# Reading a Binder Interface, One Replacement at a Time

The target is an actinomycete protein N-acetyltransferase of the RimJ/RimL family.

Target sequence: MEGKHVRLEPLSLDHAQELFEVTRDPDIWTWLLSSQPSTVDDMRAWVSEAIGSREAFAQIEVATGRVVGTTSFYEVVPEHRRLVIGYTIVGSAWHGTAINPEAKLLLLSEAFDVRGALRVGWYTDAANARSQRAIEKLGASKDGVLRANVTRPDGTQRDTVVYSMVPSEWPAARERLTSRVSRDPSR

Starting binder, our first reference: MTEEEREFYEFLYERTQSSFRKEVFREVLETGKPIEEVLKGKDPVMVKYLRLQLGNIYEAFLFWRARR

Predicted starting complex, target first:
């Protein structure tokens, strides 16, 4: 999957070094259900688990060929035509750029237009206001909150907000994402 | 199938968050058939994506095995 600013390719162990380097800001890891890797070898282990458990992608900046993040499809249930987007990490240097909106455009196009998804889901921590705003900005609907449904890496319990998008909402979301990618969001 | 092949598909079966992949790997483990035979007649979109990733998945398995 390739756009103007970002390319999504299958995640591999070869991506681990660059992914480690661009994800050194601990705030990237605050809301993830795994601890920040301390070494490149720990990042390889993280990548290995991702590849084994889900449809993980590397996010490649087209202009440089540099790994700038990762994202995934998971809870992929084709018999009910649904999947979840998540495990999204974007290096801090690319926050506020076209990278994340275009990655969403590519993933949602794949889900709705290629796979014929009837539902795309997101889960996010109820304490993570930034992620909630980002998902709502896509036009996703809030389905509810799963109370205390997972334990965070620090041992505290998280409430999880459940979002979804259905096919009737996708054309408007595609237009919004296309417009965002066409603007210069880095300023 | 070889002992390494069995370990590989067990690794995947236990981890996958895809109902499609879980069914495929379960069938390989239960029947001993080559994965290409098991994939025959299944959803071609899902087959395509699994094939694109099998090499990376195998490398991830080898890394995991070396560390356990």
């Amino acid at each position: 999957m390739e756009g103007k600013h970002v390319r999504l390719e299958p995640l591999s162990l070869d991506h681990a070094q660059e992914l480690f380097e661009v994800t050194r800001d601990p705030d990237i890891w605050t809301w993830l259900l795994s601890s920040q890797p301390s070494t490149v070898d720990d990042m390889r282990a993280w990548v290995s688990e991702a590849i084994g458990s889900r449809e993980a992608f590397a996010q490649i900046e087209v202009a440089t060929g540099r790994v700038v993040g990762t994202t995934s499809f998971y809870e992929v249930v084709p018999e009910h035509r649904r999947l979840v987007i998540g495990y999204t990490i974007v290096g801090s240097a690319w926050h506020g750029t076209a990278i994340n909106p275009e990655a969403k455009l590519l993933l949602l196009s794949e889900a709705f237009d290629v796979r014929g998804a009837l539902r795309v889901g997101w889960y996010t921590d109820a304490a993570n206001a930034r992620s909630q705003r980002a998902i709502e900005k896509l036009g996703a609907s809030k389905d509810g909150v799963l109370r205390a449904n997972v334990t965070r890496p620090d041992g505290t319990q998280r409430d999880t907000v459940v979002y979804s998008m259905v096919p009737s909402e996708w054309p408007a979301a595609r237009e919004r994402l296309t417009s965002r990618v066409s603007r210069d969001p880095s300023r | 199938m070889t002992e390494e092949e069995r370990e590989f598909y067990e690794f995947l079966y236990e981890r996958t968050q895809s109902s499609f992949r879980k069914e495929v790997f379960r069938e390989v483990l239960e029947t001993g058939k080559p994965i290409e035979e098991v994939l025959k007649g299944k959803d071609p979109v899902m087959v395509k994506y699994l094939r694109l990733q099998l090499g990376n998945i195998y490398e991830a398995f080898l890394f995991w095995r070396a560390r356990r």

Every structure here is computed, and every gain or loss in binding is a prediction that nobody has measured.

## 1. Arginine in place of Ala60

We begin on the binder's helix 4. In the reference, Ala60 packs on the target's Ser48 and Ile51, and its backbone hydrogen-bonds to Ser48. The replacement puts a long, charged side chain where there was a single methyl group.

This variant scores far below the reference, which stays as it is. The model finds no trustworthy placement for the altered binder, so there are no new contacts to read. Probably the arginine is simply too bulky for a spot that alanine fills closely.

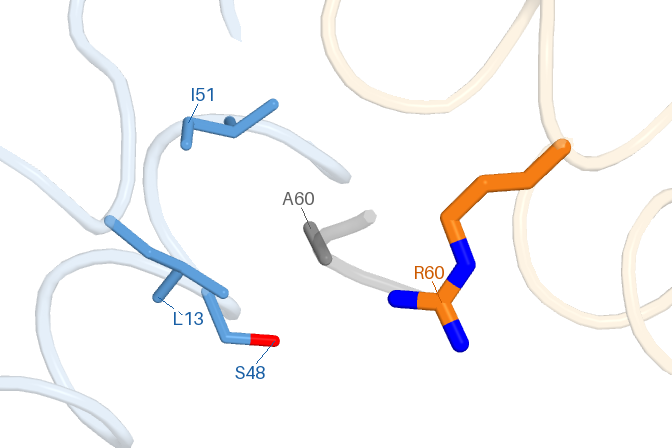
Arginine (orange) in place of the binder's Ala60 (gray), laid onto the earlier design's pose, with the target's Leu13, Ser48 and Ile51 in blue. Throughout, dashed lines are the polar contacts of just the one model drawn; the discussion ignores those that don't recur across predictions.

## 2. Threonine in place of Arg15, leucine in place of Thr16

Now to the end of helix 1 and the loop after it. The binder's Arg15 forms a salt bridge with the target's Glu49 and packs on Ser53. Its neighbor Thr16 only grazes Gly52 and Ser53.

Predicted affinity falls a long way, and the reference is unchanged. Again no reliable pose emerges. Threonine carries no charge to pair with Glu49, which may be part of the cause, but the two replacements came together and can't be separated.

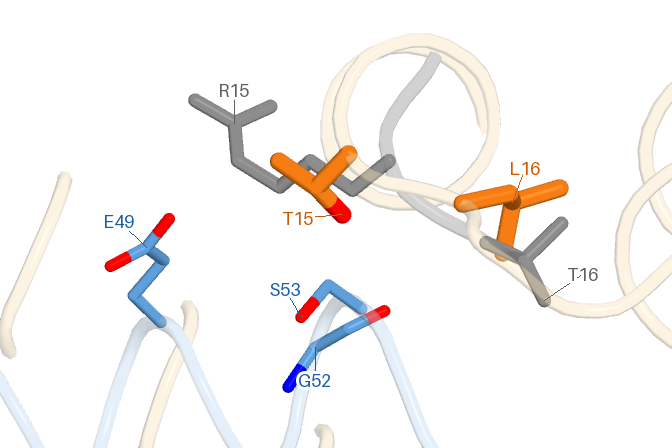
Threonine in place of Arg15 and leucine in place of Thr16, near the target's Glu49, Gly52 and Ser53.

## 3. Glutamate in place of Ser19

Ser19 opens the binder's helix 2 and is busy for its size. It shares a backbone-to-backbone hydrogen bond with the target's Val76, its side chain bonds to that same residue's backbone and to Glu79, and it packs on Val77.

With glutamate here, the variant is inferior by the score, and we keep the reference. The binding pose is no longer predicted with confidence. A likely reason is that glutamate is larger than serine and brings a negative charge close to the target's own Glu79.

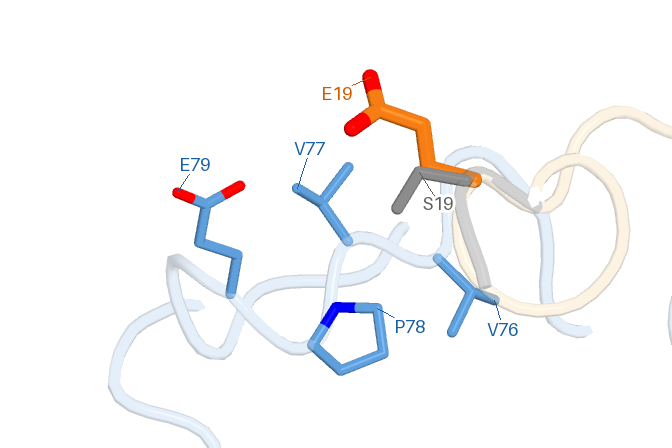
Glutamate in place of Ser19, with the target's Val76, Val77, Pro78 and Glu79.

## 4. Glutamate in place of Phe63

Back on helix 4, Phe63 lays its aromatic ring against four target residues: Leu13, Arg44, Ala45 and Ser48. The replacement swaps that ring for an acid.

The change is predicted to diminish binding, so the reference holds. This time the pose is readable. Glu63 gains a salt bridge with the target's Arg44 and still packs on Leu13 and Ser48, but it no longer packs on Ala45 and it sits near Asp41, which has the same charge. The new salt bridge apparently doesn't make up for the lost ring and the nearby acid.

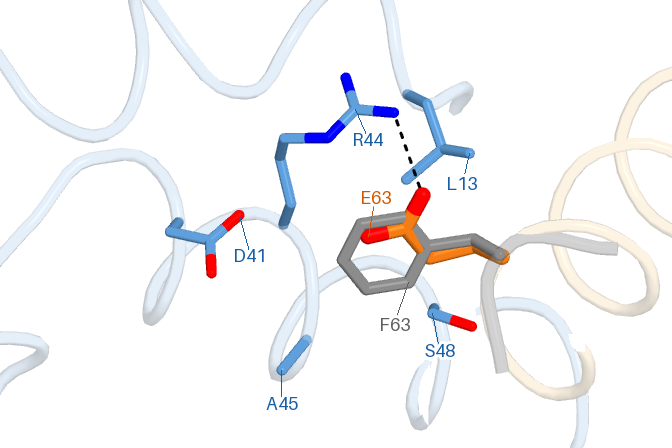
Glutamate in place of Phe63, with the target's Leu13, Asp41, Arg44, Ala45 and Ser48.

## 5. Tyrosine in place of Ser18 and of Phe63, glycine in place of Arg67

Three replacements arrive at once. In the reference, Ser18, in the loop before helix 2, makes only slight contact with the target's Val76. Phe63 packs as we have just seen. Arg67, near the end of helix 4, forms a salt bridge with Asp41.

This variant lands far below the reference, which we retain. No dependable pose is predicted. Glycine has no side chain with which to answer Asp41, a plausible part of the loss, though the share of each replacement is unknown.

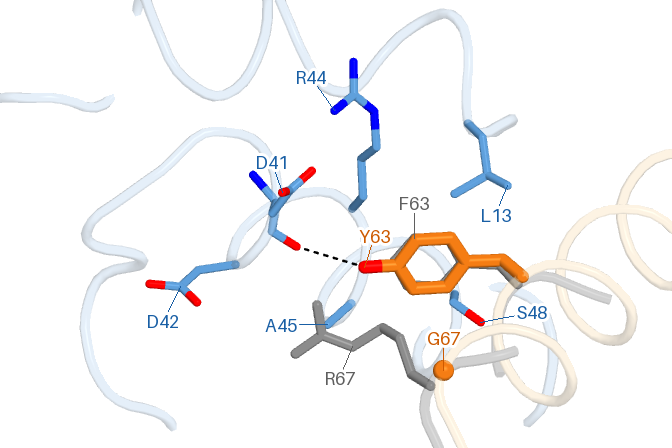
Tyrosine in place of Phe63 and glycine in place of Arg67, with the target's Leu13, Asp41, Asp42, Arg44, Ala45 and Ser48.

## 6. Methionine in place of Arg15, leucine in place of Phe63

Two familiar positions change together. Arg15 holds its salt bridge with the target's Glu49 and packs on Ser53, while Phe63 covers Leu13, Arg44, Ala45 and Ser48. Both newcomers are greasy and uncharged.

Predicted affinity drops sharply, and the reference stands. The model can't place this binder reliably either. Methionine can't pair with Glu49, and leucine lacks the aromatic ring; either loss, or both, could be responsible.

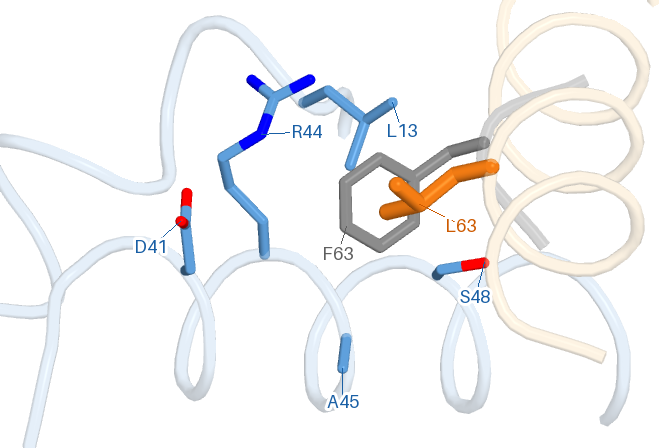
Leucine in place of Phe63, with the target's Leu13, Asp41, Arg44, Ala45 and Ser48.

## 7. Arginine in place of Gln53

Gln53 sits midway along helix 4, where it packs on the target's Pro10 and does little else. Arginine is longer and positively charged.

The variant scores above the reference and takes its place. Arg53 keeps the packing on Pro10, adds packing on Glu55, and its side chain hydrogen-bonds to the backbone of Ala56. Elsewhere, the binder's Arg67 picks up a salt bridge with Asp42. The likely reason is reach plus a positive charge beside an acidic residue.

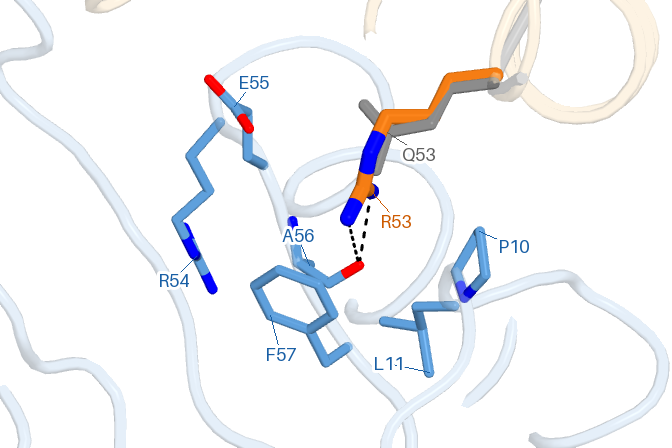
Arginine in place of Gln53, with the target's Pro10, Leu11, Arg54, Glu55, Ala56 and Phe57.

## 8. Asparagine in place of Ser18

We return to the loop before helix 2, where Ser18 has only its slight contact with Val76. Asparagine is somewhat larger and still polar.

This replacement is predicted to boost binding, and it is carried forward. Asn18 packs on Val76 and hydrogen-bonds to the target's Glu55. There is a cost next door: Ser19 loses its side-chain bond to the backbone of Val76 and its packing on Val77. On balance, a polar side chain long enough to engage Glu55 seems to be worth more.

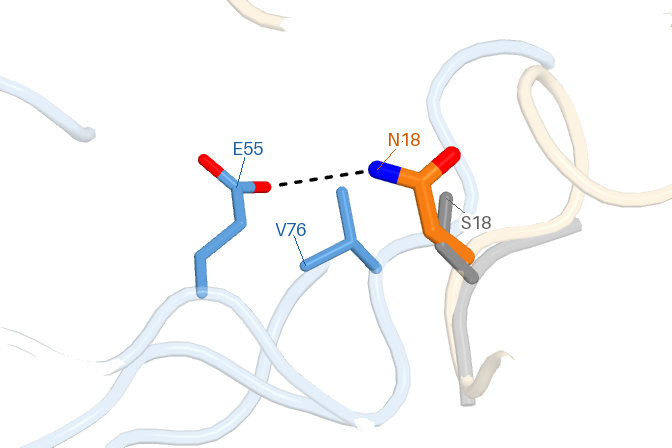
Asparagine in place of Ser18, with the target's Glu55 and Val76.

## 9. Serine in place of Met46, glutamine in place of Arg68

Met46, near the start of helix 4, packs on the target's Pro78. Arg68, the binder's last residue, has no steady contact with the target.

The pair is superior by the score and becomes the new reference. The contacts, however, don't explain why. Ser46 hardly meets Pro78, Gln68 touches nothing steadily, and Asn18 loses its hydrogen bond to Glu55. Only Ser19's packing on Val77 returns. We carry both replacements without knowing which one matters.

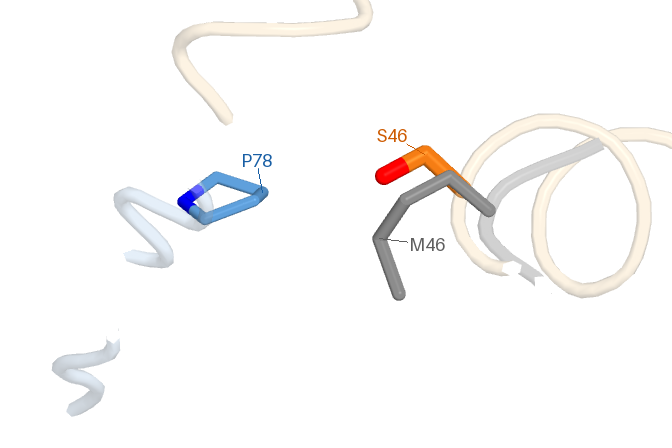
Serine in place of Met46, with the target's Pro78.

## 10. Isoleucine in place of Leu12 and of Thr16, lysine in place of Ser19

Leu12 on helix 1 and Thr16 in the following loop touch the target only lightly, Leu12 at Gly52 and Thr16 at Gly52 and Ser53. Ser19 keeps its backbone pairing with Val76, its packing on Val77 and its hydrogen bond to Glu79.

Predicted affinity falls heavily, and the reference remains. No credible pose is found. Lysine's positive charge ought to suit Glu79, so charge alone can't account for the trouble at position 19. Size may matter there, but the two isoleucines cloud the reading.

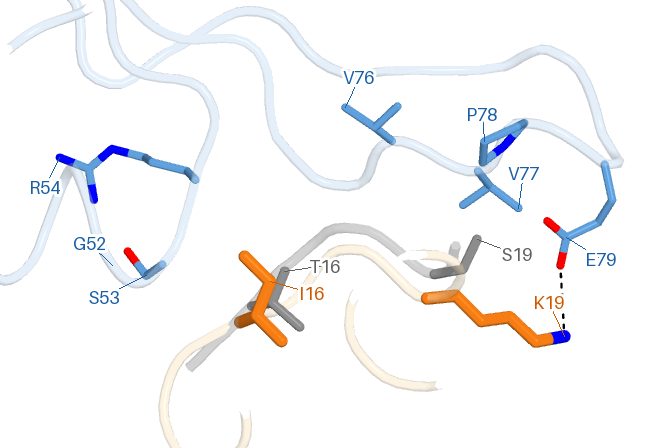
Lysine in place of Ser19 and isoleucine in place of Thr16, with the target's Gly52, Ser53, Arg54, Val76, Val77, Pro78 and Glu79.

## 11. Serine in place of Tyr49

On helix 4, Tyr49 hydrogen-bonds to the target's Glu110 and packs on Arg115. Serine is far smaller and has no ring.

The score barely moves, and the reference keeps its place. Both of tyrosine's contacts vanish, but Ser49 hydrogen-bonds to Glu55, Asn18 regains its own bond to Glu55, and Arg21 now packs there too. Gains and losses may roughly cancel.

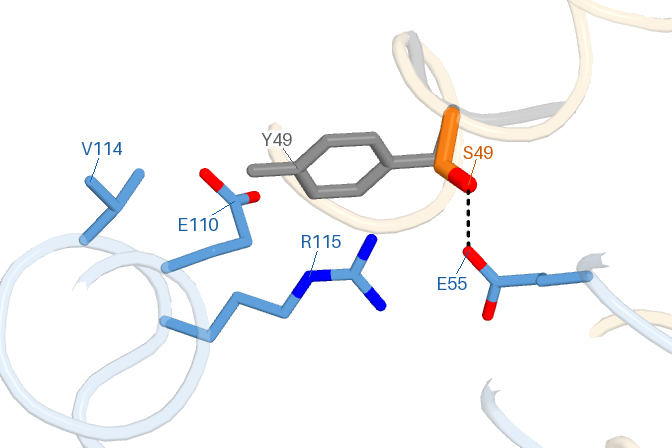
Serine in place of Tyr49, with the target's Glu55, Glu110, Val114 and Arg115.

## 12. Methionine in place of Ile57

Ile57, also on helix 4, packs on the target's Ile51. Methionine is just as greasy, but longer and more flexible.

This variant scores above the reference and replaces it. Met57 packs on Ile51 as before. Around it, Arg21 packs on Glu55, Phe63 trades Ser48 for Asp41, and Arg67 packs on Ala45. A flexible side chain may let the neighbors settle better, though that is only an inference.

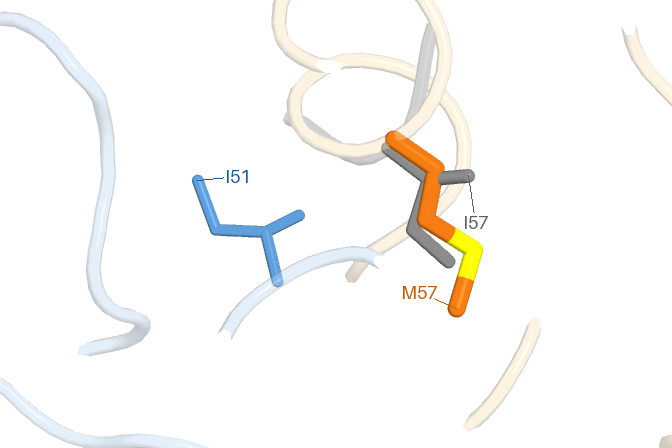
Methionine in place of Ile57, with the target's Ile51.

## 13. Isoleucine in place of Tyr49

Tyr49 is up again, with the same hydrogen bond to Glu110 and packing on Arg115. Here the substitute is greasy rather than polar.

The result is a near tie, so the reference is kept. Ile49 still packs on Arg115 but gives up the bond to Glu110, while Arg21 loses its packing on Glu55 and Arg67 its packing on Ala45. The bond to Glu110 seems to count for little in the prediction.

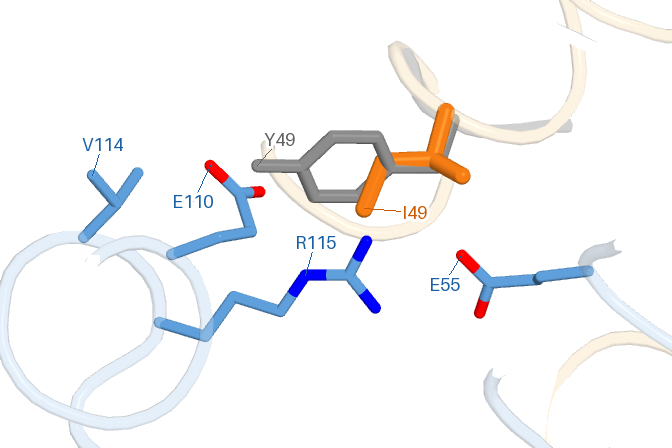
Isoleucine in place of Tyr49, with the target's Glu55, Glu110, Val114 and Arg115.

## 14. Asparagine in place of Arg15, alanine in place of Gln17, tyrosine in place of Arg21

Arg15 pairs with the target's Glu49 and packs on Gly52 and Ser53. Gln17, in the loop, shares backbone hydrogen bonds with Ser53, Glu75 and Val76, and packs on Tyr74. Arg21, on helix 2, packs on Glu55.

The variant ranks far below the reference, which is kept. Asn15 has lost the salt bridge and hardly touches its old partners. Ala17 retains the backbone bonds but not the packing on Tyr74; Tyr21 still packs on Glu55. Losing two positive charges beside acidic residues is a plausible cause, but a shared one.

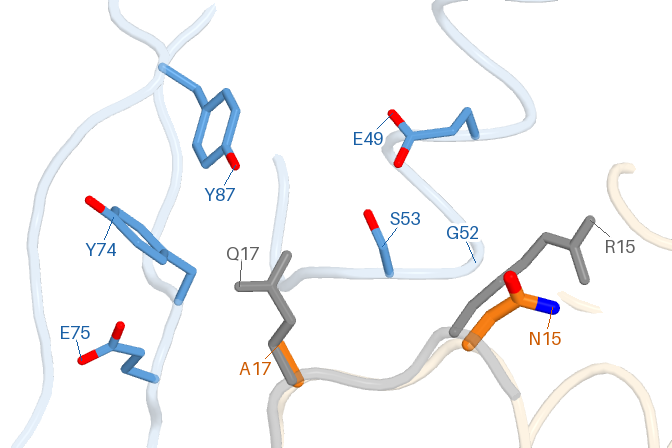
Asparagine in place of Arg15 and alanine in place of Gln17, with the target's Glu49, Gly52, Ser53, Tyr74, Glu75 and Tyr87.

## 15. Tryptophan in place of Phe11, alanine in place of Lys22, leucine in place of Val45

Phe11, on helix 1, packs on the target's Gly52. Lys22 and Val45 have no steady contact with the target.

Together these replacements are predicted to boost binding, and they enter the reference. Trp11 packs on Gly52 just as phenylalanine did, Leu45 lightly meets Val114 and Arg115, and Ala22 stays clear of the target. Arg21 gains a salt bridge with Glu55. A larger aromatic surface at position 11 may help, but nothing isolates it from the other two.

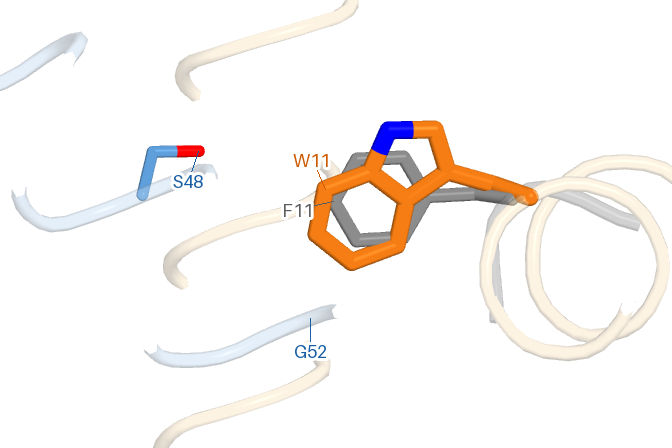
Tryptophan in place of Phe11, with the target's Ser48 and Gly52.

## What this target wants from a binder

This last reference is the best design overall, and by prediction far better than the start.

Final binder sequence: MTEEEREFYEWLYERTQNSFRAEVFREVLETGKPIEEVLKGKDPLSVKYLRLRLGNMYEAFLFWRARQ

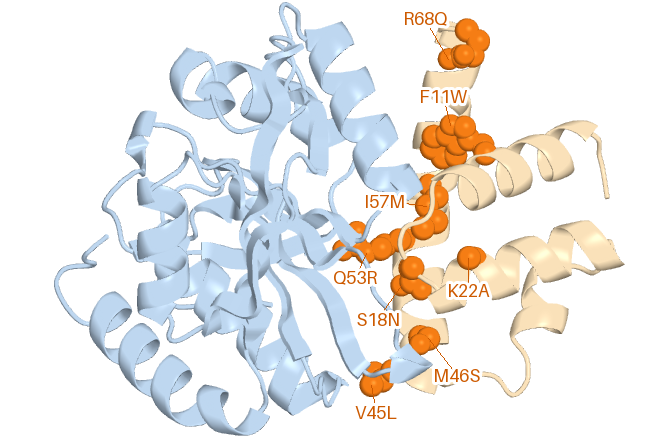
The whole final complex, with the target in pale blue, the binder in pale orange, and the side chains that differ from the start as orange spheres.

The predictions favor positive charge facing the target's acidic residues. Arg53, beside Glu55, has the clearest support, because it was tested alone. Arg15 opposite Glu49 and Arg67 opposite Asp41 and Asp42 look important too, but they were only ever replaced in company.

On helix 4, position 60 wants a small residue, and position 63 favors phenylalanine: glutamate alone scores lower there, while tyrosine and leucine failed only within larger changes. Position 57 favors flexible, greasy methionine over isoleucine. Position 49 is tolerant, with tyrosine, serine and isoleucine nearly level.

Around the loop, asparagine suits position 18, and serine is the best residue tried at position 19, where glutamate scores lower and lysine appeared only in a poor combination. Tryptophan at position 11 is promising but unproven on its own.

What to avoid, by these predictions, is bulk at position 60, an acid at 19 or 63, and, more tentatively, giving up the arginines that face acids. Whether the final design truly binds remains an open question.